# Fitting a minibinder to Streptococcus Cas1

This site on the CRISPR-associated protein Cas1 from Streptococcus mixes aromatic and aliphatic side chains with acidic and basic ones. A binder must cover the greasy parts without burying unpaired charges. All structures and effects on binding here are computational predictions, not laboratory measurements.

Target sequence: MGIEGRIAKSYFYYLNLLVEEDFQFYSRNRRPSLDRFNALLNFGYSMLYSCFIGLIRKNGLSAGFGVTHQPHTHHAVLASDLMEEWRPVIVDDTVMSLIKHGDIRGEHFEKTGDEMHLTSEGIEVFSRAMRERILEIHHYVELDKNRYTFLYMADQQIKSLIRCFKSRNADDYISSYTGE

Starting binder, with 71 residues in three helices: MSREMKALVRFLLYQVKRSSSSDEDLKAEAKEVVRKIQRAFDDADSDESIEEIERLLKEFKRLMRELEESQ

Here is the predicted structure of the unmutated complex.
């Protein structure tokens, strides 16, 4: 009966139900990518991660944080956390669109051992689509009527977080000494 | 509703928003299906709830195909 009937299904379980049959997958896998869909997700998530790393580094230098002893360790954790909310609308939607429109097809993949990966042409097609999505002007925030690029929104999120860290640290320090 | 299910709902609504179709009635119908999915996630995590979400996702997929054909 059992465990499957009582366990909540994951986001990827439901996402798979929307995928065209030729690209359906069994489960989410990362290393190695065992199927075409996972190869696309893994590549796209790596691109999104790199985008956030770049934005975080830019804002760190601009804010005068400079290089600390472990800057890339902190950047990696932050990038992973920040990109989580963006994966569905930047990566997953791009993948689904390319499959639906026939821009990405079986010929864009090749298998080496158990690993499925993109051919050179597949990388070019997918990378172009991802860059276009990252630069597209869109309405991403439900309560904000304005339209922005993903890059602008991600950059503003990082700026607001840096300000929050500075204000919280300053407030905590002041509160501990002045108000207690 | 869990963070993963919020991500799914956001994904589904985004797909409707990105449709280039001018058929606003069909878009509204697709959005209503997403609202039903959202309520199913809020109500329970039983086998019955999972089956209902699966049926609604099948309906959503059909509606999105119709939107694409109406372009």
């Amino acid at each position: 009966m059992g465990i499957e009937g009582r366990i909540a299904k994951s986001y990827f379980y439901y996402l798979n139900l929307l995928v065209e049959e030729d690209f359906q997958f069994y489960s989410r896998n990362r290393r190695p990518s065992l199927d075409r869909f996972n190869a696309l997700l893994n590549f796209g998530y790596s691109m999104l991660y790199s985008c956030f790393i770049g934005l975080i580094r830019k804002n760190g230098l601009s804010a005068g944080f400079g290089v600390t002893h472990q800057p890339h360790t902190h950047h990696a954790v932050l990038a992973s956390d920040l990109m989580e909310e963006w994966r569905p609308v930047i990566v997953d939607d791009t993948v689904m669109s390319l499959i639906k429109h026939g821009d990405i097809r079986g010929e864009h993949f090749e298998k080496t051992g158990d690993e499925m990966h993109l051919t050179s042409e597949g990388i070019e097609v997918f990378s172009r689509a991802m860059r276009e999505r990252i630069l597209e002007i869109h309405h991403y925030v439900e309560l904000d009527k304005n339209r922005y690029t993903f890059l602008y929104m991600a950059d503003q999120q990082i700026k607001s977080l840096i300000r929050c860290f500075k204000s919280r640290n300053a407030d905590d320090y002041i509160s501990s000494y002045t108000g207690e | 509703m869990s963070r993963e299910m919020k991500a799914l709902v956001r994904f589904l609504l985004y797909q409707v928003k990105r449709s280039s179709s001018s058929d606003e009635d069909l878009k509204a119908e697709a959005k209503e299906v997403v609202r039903k999915i959202q309520r199913a996630f809020d109500d329970a995590d039983s086998d019955e709830s999972i089956e209902e979400i699966e049926r609604l996702l099948k309906e959503f997929k059909r509606l999105m195909r119709e939107l694409e054909e109406s372009q």

Each mutant is compared with the parent sequence, the best design so far, and its changes are kept only if it does better. The changed residues are the binder's, and their contact partners are the target's.

## Q15N, R18K, F41L

Q15 grazes target D93, R18 pairs with D93 and E136, and F41 rests on target Y14. Computed binding goes down sharply. K18 keeps only the D93 salt bridge, L41 meets I7, and the binder shifts. Lost aromatic packing may contribute, but no change is isolated.

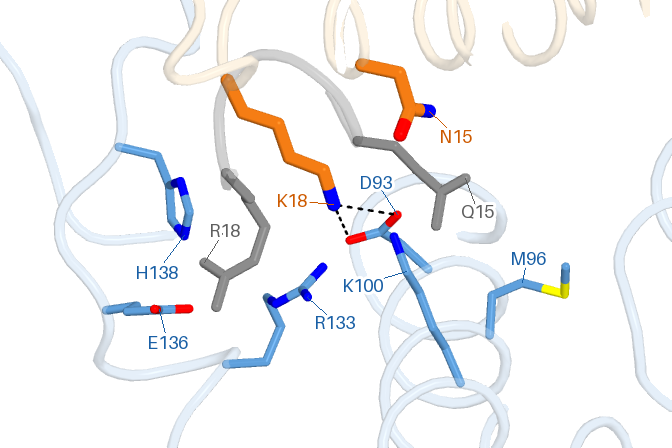
R18K and Q15N near target D93, R133 and E136, with old side chains gray, new ones orange and target residues blue. Only one of the repeated predictions is pictured each time, with dashes for its possible hydrogen bonds; some don't hold up in repeat predictions, and the text doesn't count them.

## R3I, E4Y, E68Q

R3 pairs with target E84, binder E4 hydrogen-bonds to the Y11 backbone, and E68 touches K100. The mutant is expected to hurt badly. I3 meets E85, Y4 lies against A8, Y11 and P88, and Q68 loses contact. The bulky tyrosine may drive the accompanying shift, which takes binder F11 off P88.

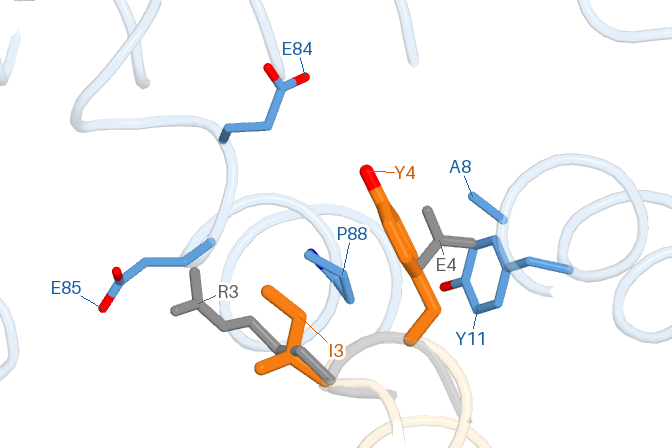
E4Y and R3I near target Y11, E84 and P88, with the old binder overlaid on the new pose.

## K17R, R18T, F41Q

K17 hydrogen-bonds to the target H139 backbone, R18 pairs with D93 and E136, and F41 touches target Y14. Computed binding holds level. T18 and Q41 lose contact, while R17 gains a salt bridge to E142. Gains may offset losses, but neither R18 nor F41 looks indispensable.

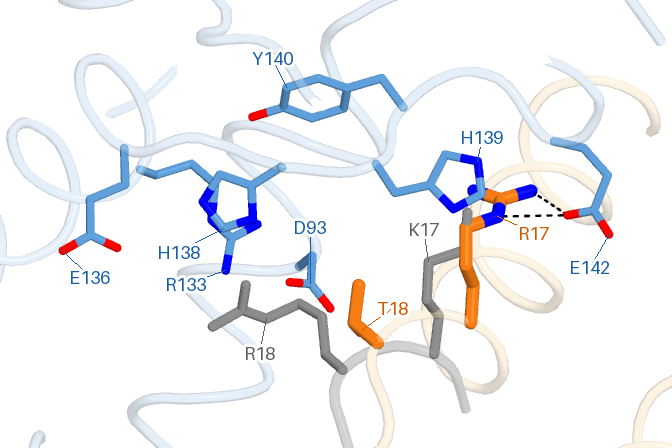
K17R and R18T near target D93, H139 and E142.

## F41W, E54D, E68R

F41 contacts target Y14, E54 lies against Y13 and L17, and E68 touches K100. Computed binding goes down steeply. W41 still meets Y14, but the shorter D54 loses L17, and R68 puts a positive charge beside K100. Repulsion and thinner packing are both plausible causes.

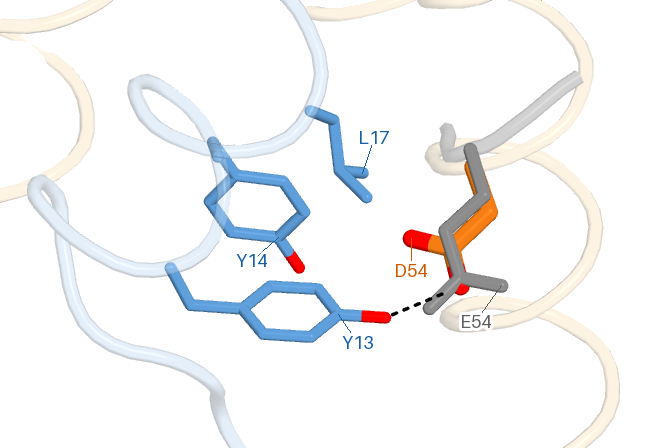
E54D near target Y13, Y14 and L17.

## K17N, F41V, K61I

K17 binds the target H139 backbone, F41 meets target Y14, and K61 reaches L18 and the V19 backbone. Together these changes are expected to hurt considerably. The binder moves, with N17 just brushing E142, V41 on I7 and I61 on Y14. Losing lysine's reach to the backbone may matter.

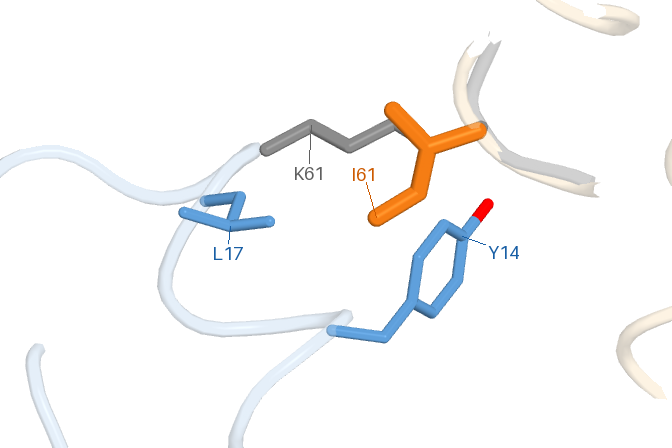
K61I near target Y14 and L17, with the old binder superimposed on the new pose.

## E4S, L8I, K17S

Binder E4 contacts target Y11, L8 sits against Y11 and Y14, and K17 binds the H139 backbone. Computed binding goes up, and this mutant becomes the parent sequence. The binder settles differently: S4 meets E84, I8 keeps Y11, S17 is free, and R3 reaches D81. A small, neutral residue may let the first helix approach this acidic patch, though credit cannot be divided.

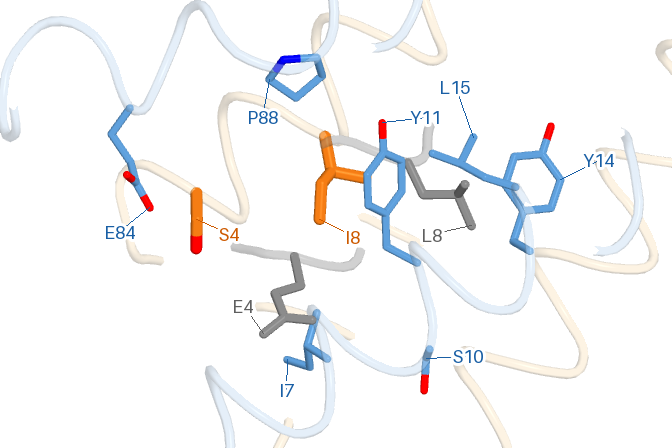
L8I and E4S near target Y11, Y14 and E84.

## Y14F, S17R, R18K

Binder Y14 touches target V89 and hydrogen-bonds to H138, S17 has no partner, and R18 pairs with D93 near R133. This combination is expected to help, and all three changes carry forward.

F14 lies against V89, D93, H138 and Y140. R17 bonds to the backbone of H139 and Y140 and pairs with E142, while K18 keeps D93 without the close approach to R133. Better packing and loop contacts probably work together. Lysine's share is uncertain, since R18K also appears in a poor mutant.

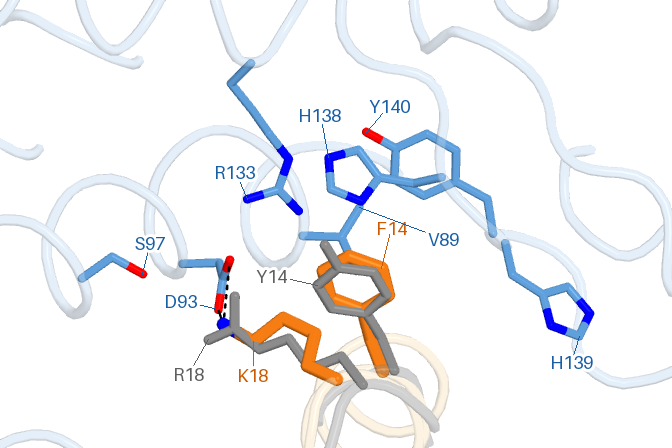
Y14F and R18K near target V89, D93, R133 and Y140.

## L12V, I50L, L57Y

L12 touches target Y14, I50 rests on R6, and L57 covers S10 and Y14. There is a large drop in computed binding. V12 loses contact, L50 adds I7, and Y57 bonds to the Y14 backbone in a shifted pose. Repacking around that tyrosine seems to cost contacts at the binder's N-terminus.

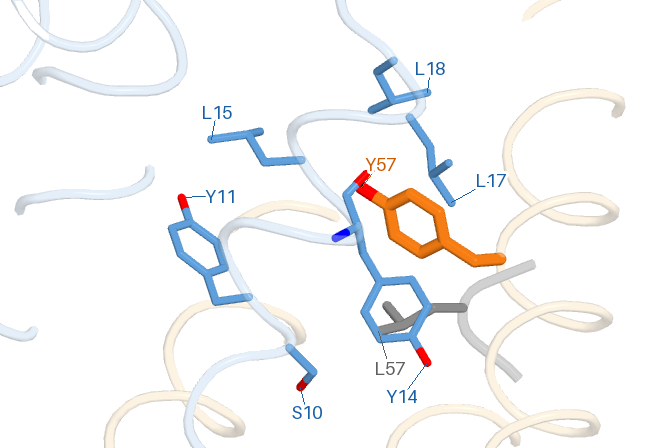
L57Y near target S10, Y14 and L18.

## R3L, F14M, I50D

R3 engages target D81 and E84, F14 spans V89, D93, H138 and Y140, and I50 touches R6. Computed binding goes down. L3 only skims the acids, and M14 keeps just V89 and Y140. D50 pairs with R6, but binder D47 loses that bridge. Methionine may fill the space less well than a flat ring.

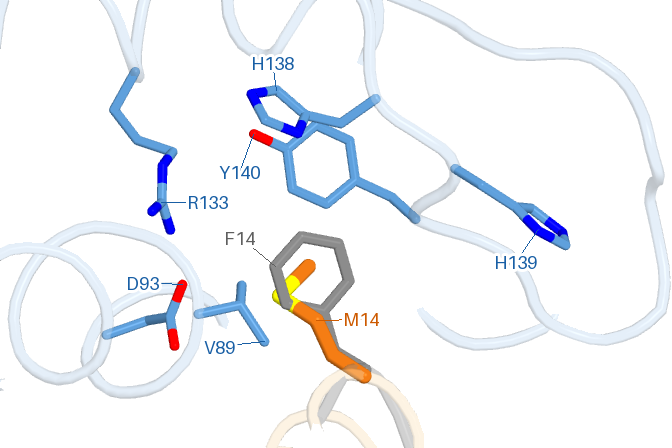
F14M near target V89, H138 and Y140.

## L12V, K18Y, F60Y

L12 and F60 both contact target Y14, and K18 pairs with D93. These changes are expected to hurt substantially. V12 and Y60 leave Y14, Y18 bonds to H138, and the binder shifts. Disturbed packing around target Y14 is again a suspect.

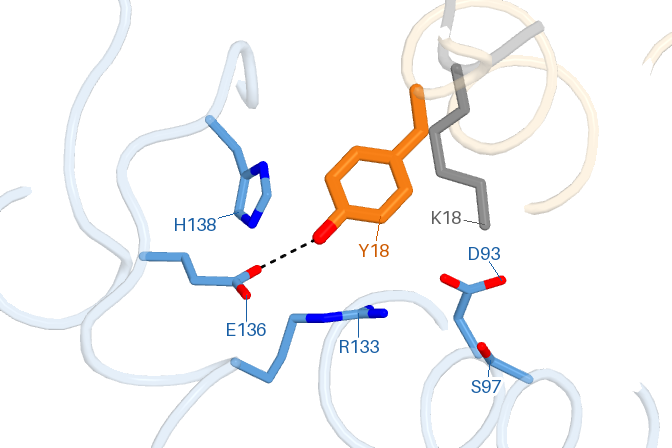
K18Y near target D93, R133 and H138.

## R17F, K18R, K58V

R17 holds the target loop from H139 to E142, K18 pairs with D93, and K58 has no partner. Computed binding is essentially unchanged. F17 lies along H139, V141 and E142, R18 keeps D93, and V58 stays free. Ring packing can apparently stand in for polar contacts on this loop.

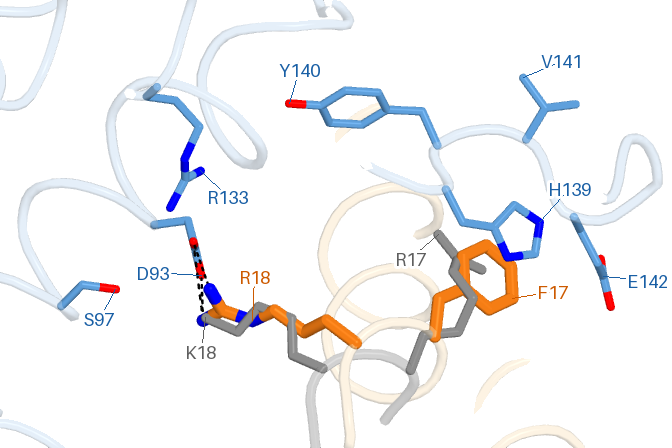
R17F and K18R near target D93, H139 and E142.

## S2P, K6R, R10E

S2 hydrogen-bonds to target E4, K6 has no steady contact, and R10 pairs with E85 and touches W86. The expected effect is neutral. P2 still touches target E4, R6 stays free, and E10 makes only glancing contacts. The E85 bridge seems dispensable, perhaps because water competes for it.

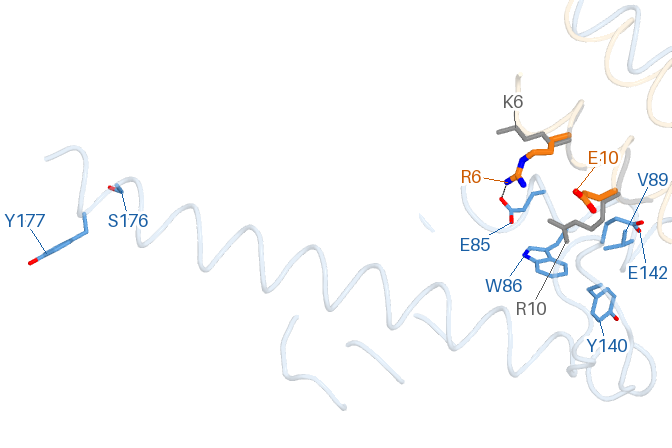
R10E and K6R near target E85, W86 and V89.

## S2K, A7S, D47A

S2 bonds to target E4, A7 sits against E85 and P88, and D47 pairs with R6. The mutant is expected to hurt. K2 and S7 keep their neighbors, but the hydrogen bond and salt bridge disappear. As proline is tolerated at position 2, the lost bridge or a hydroxyl against P88 seems the likelier cost.

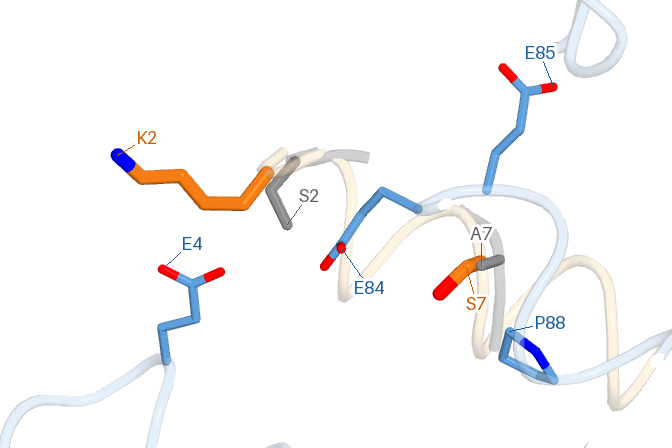
A7S and S2K near target E4, E85 and P88.

## R3K, A7I, F60I

R3 engages target D81 and E84, A7 meets E85 and P88, and F60 touches Y14. Computed binding goes down markedly. K3 pairs with E84 instead of D81, binder I7 adds E84, and I60 keeps Y14. Isoleucine may crowd the space alanine occupied, though the contacts do not settle this.

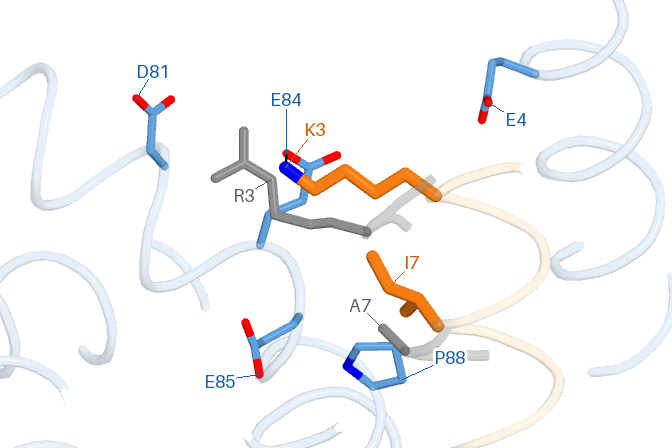
R3K and A7I near target D81, E84 and P88.

## R3A, L13H, F41L

R3 binds target D81 and E84, L13 grazes E142, and F41 touches I7. Computed binding stays about level. A3 keeps E84, H13 meets E142, and L41 retains I7. The D81 bridge thus looks optional, so its loss alone is unlikely to explain the R3L and R3K mutants.

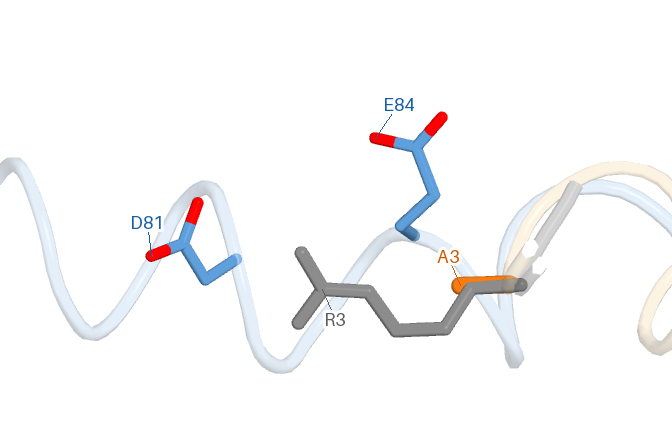
R3A near target D81 and E84.

## K31L, D45V, L57V

K31 pairs with target E142, D45 brushes I3, and L57 covers S10 and Y14. The mutant is expected to hurt a great deal. L31 loses contact, V45 skims I7, and V57 meets L17 and L18 as the binder shifts. Other mutants tolerate losing the K31 bridge, which points tentatively to position 57.

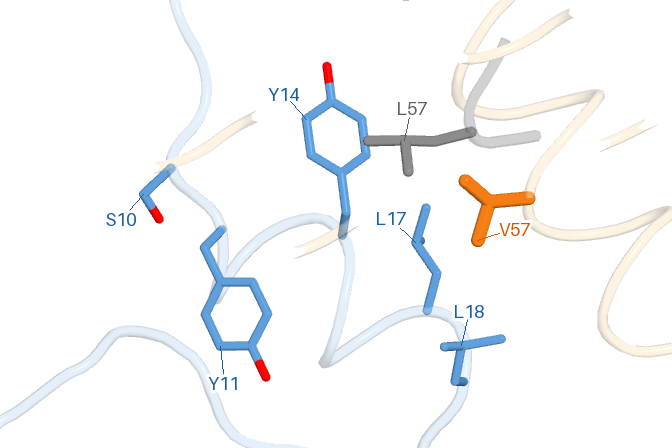
L57V near target S10, Y14, L17 and L18.

## What the target wants

The best design is the Y14F, S17R, R18K mutant: MSRSMKAIVRFLLFQVRKSSSSDEDLKAEAKEVVRKIQRAFDDADSDESIEEIERLLKEFKRLMRELEESQ

It differs from the start by E4S, L8I, Y14F, K17R and R18K. Its predicted binding is far better, and its modelled interface is confident.

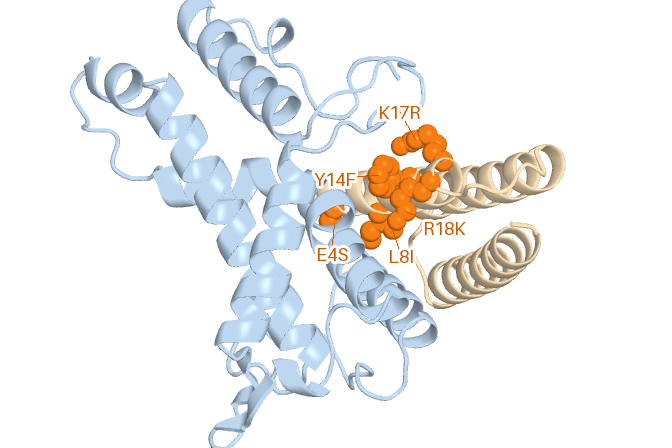
The final complex, target pale blue and binder pale orange, with side chains that differ from the start as orange spheres.

The predictions favor a hydrophobic center. Binder I8 and F11 cover target Y11, with F11 also reaching L15 and P88, and F14 lies between V89 and Y140. Binder L12, L57 and F60 surround target Y14. Every mutant altering one of those three does much worse, although always with other changes alongside. Small residues, serine at binder position 4 and alanine at 7, suit the surface around target E84 and P88.

At the rim, the predictions favor arginine or phenylalanine at binder position 17 against the target loop, lysine or arginine at 18 by D93, and acids at 47 and 68 facing R6 and K100. The salt bridges from binder R3, R10 and K31 look negotiable. The predictions argue against bulk at positions 4 and 7, a positive charge beside target K100, and disturbing the packing around target Y14.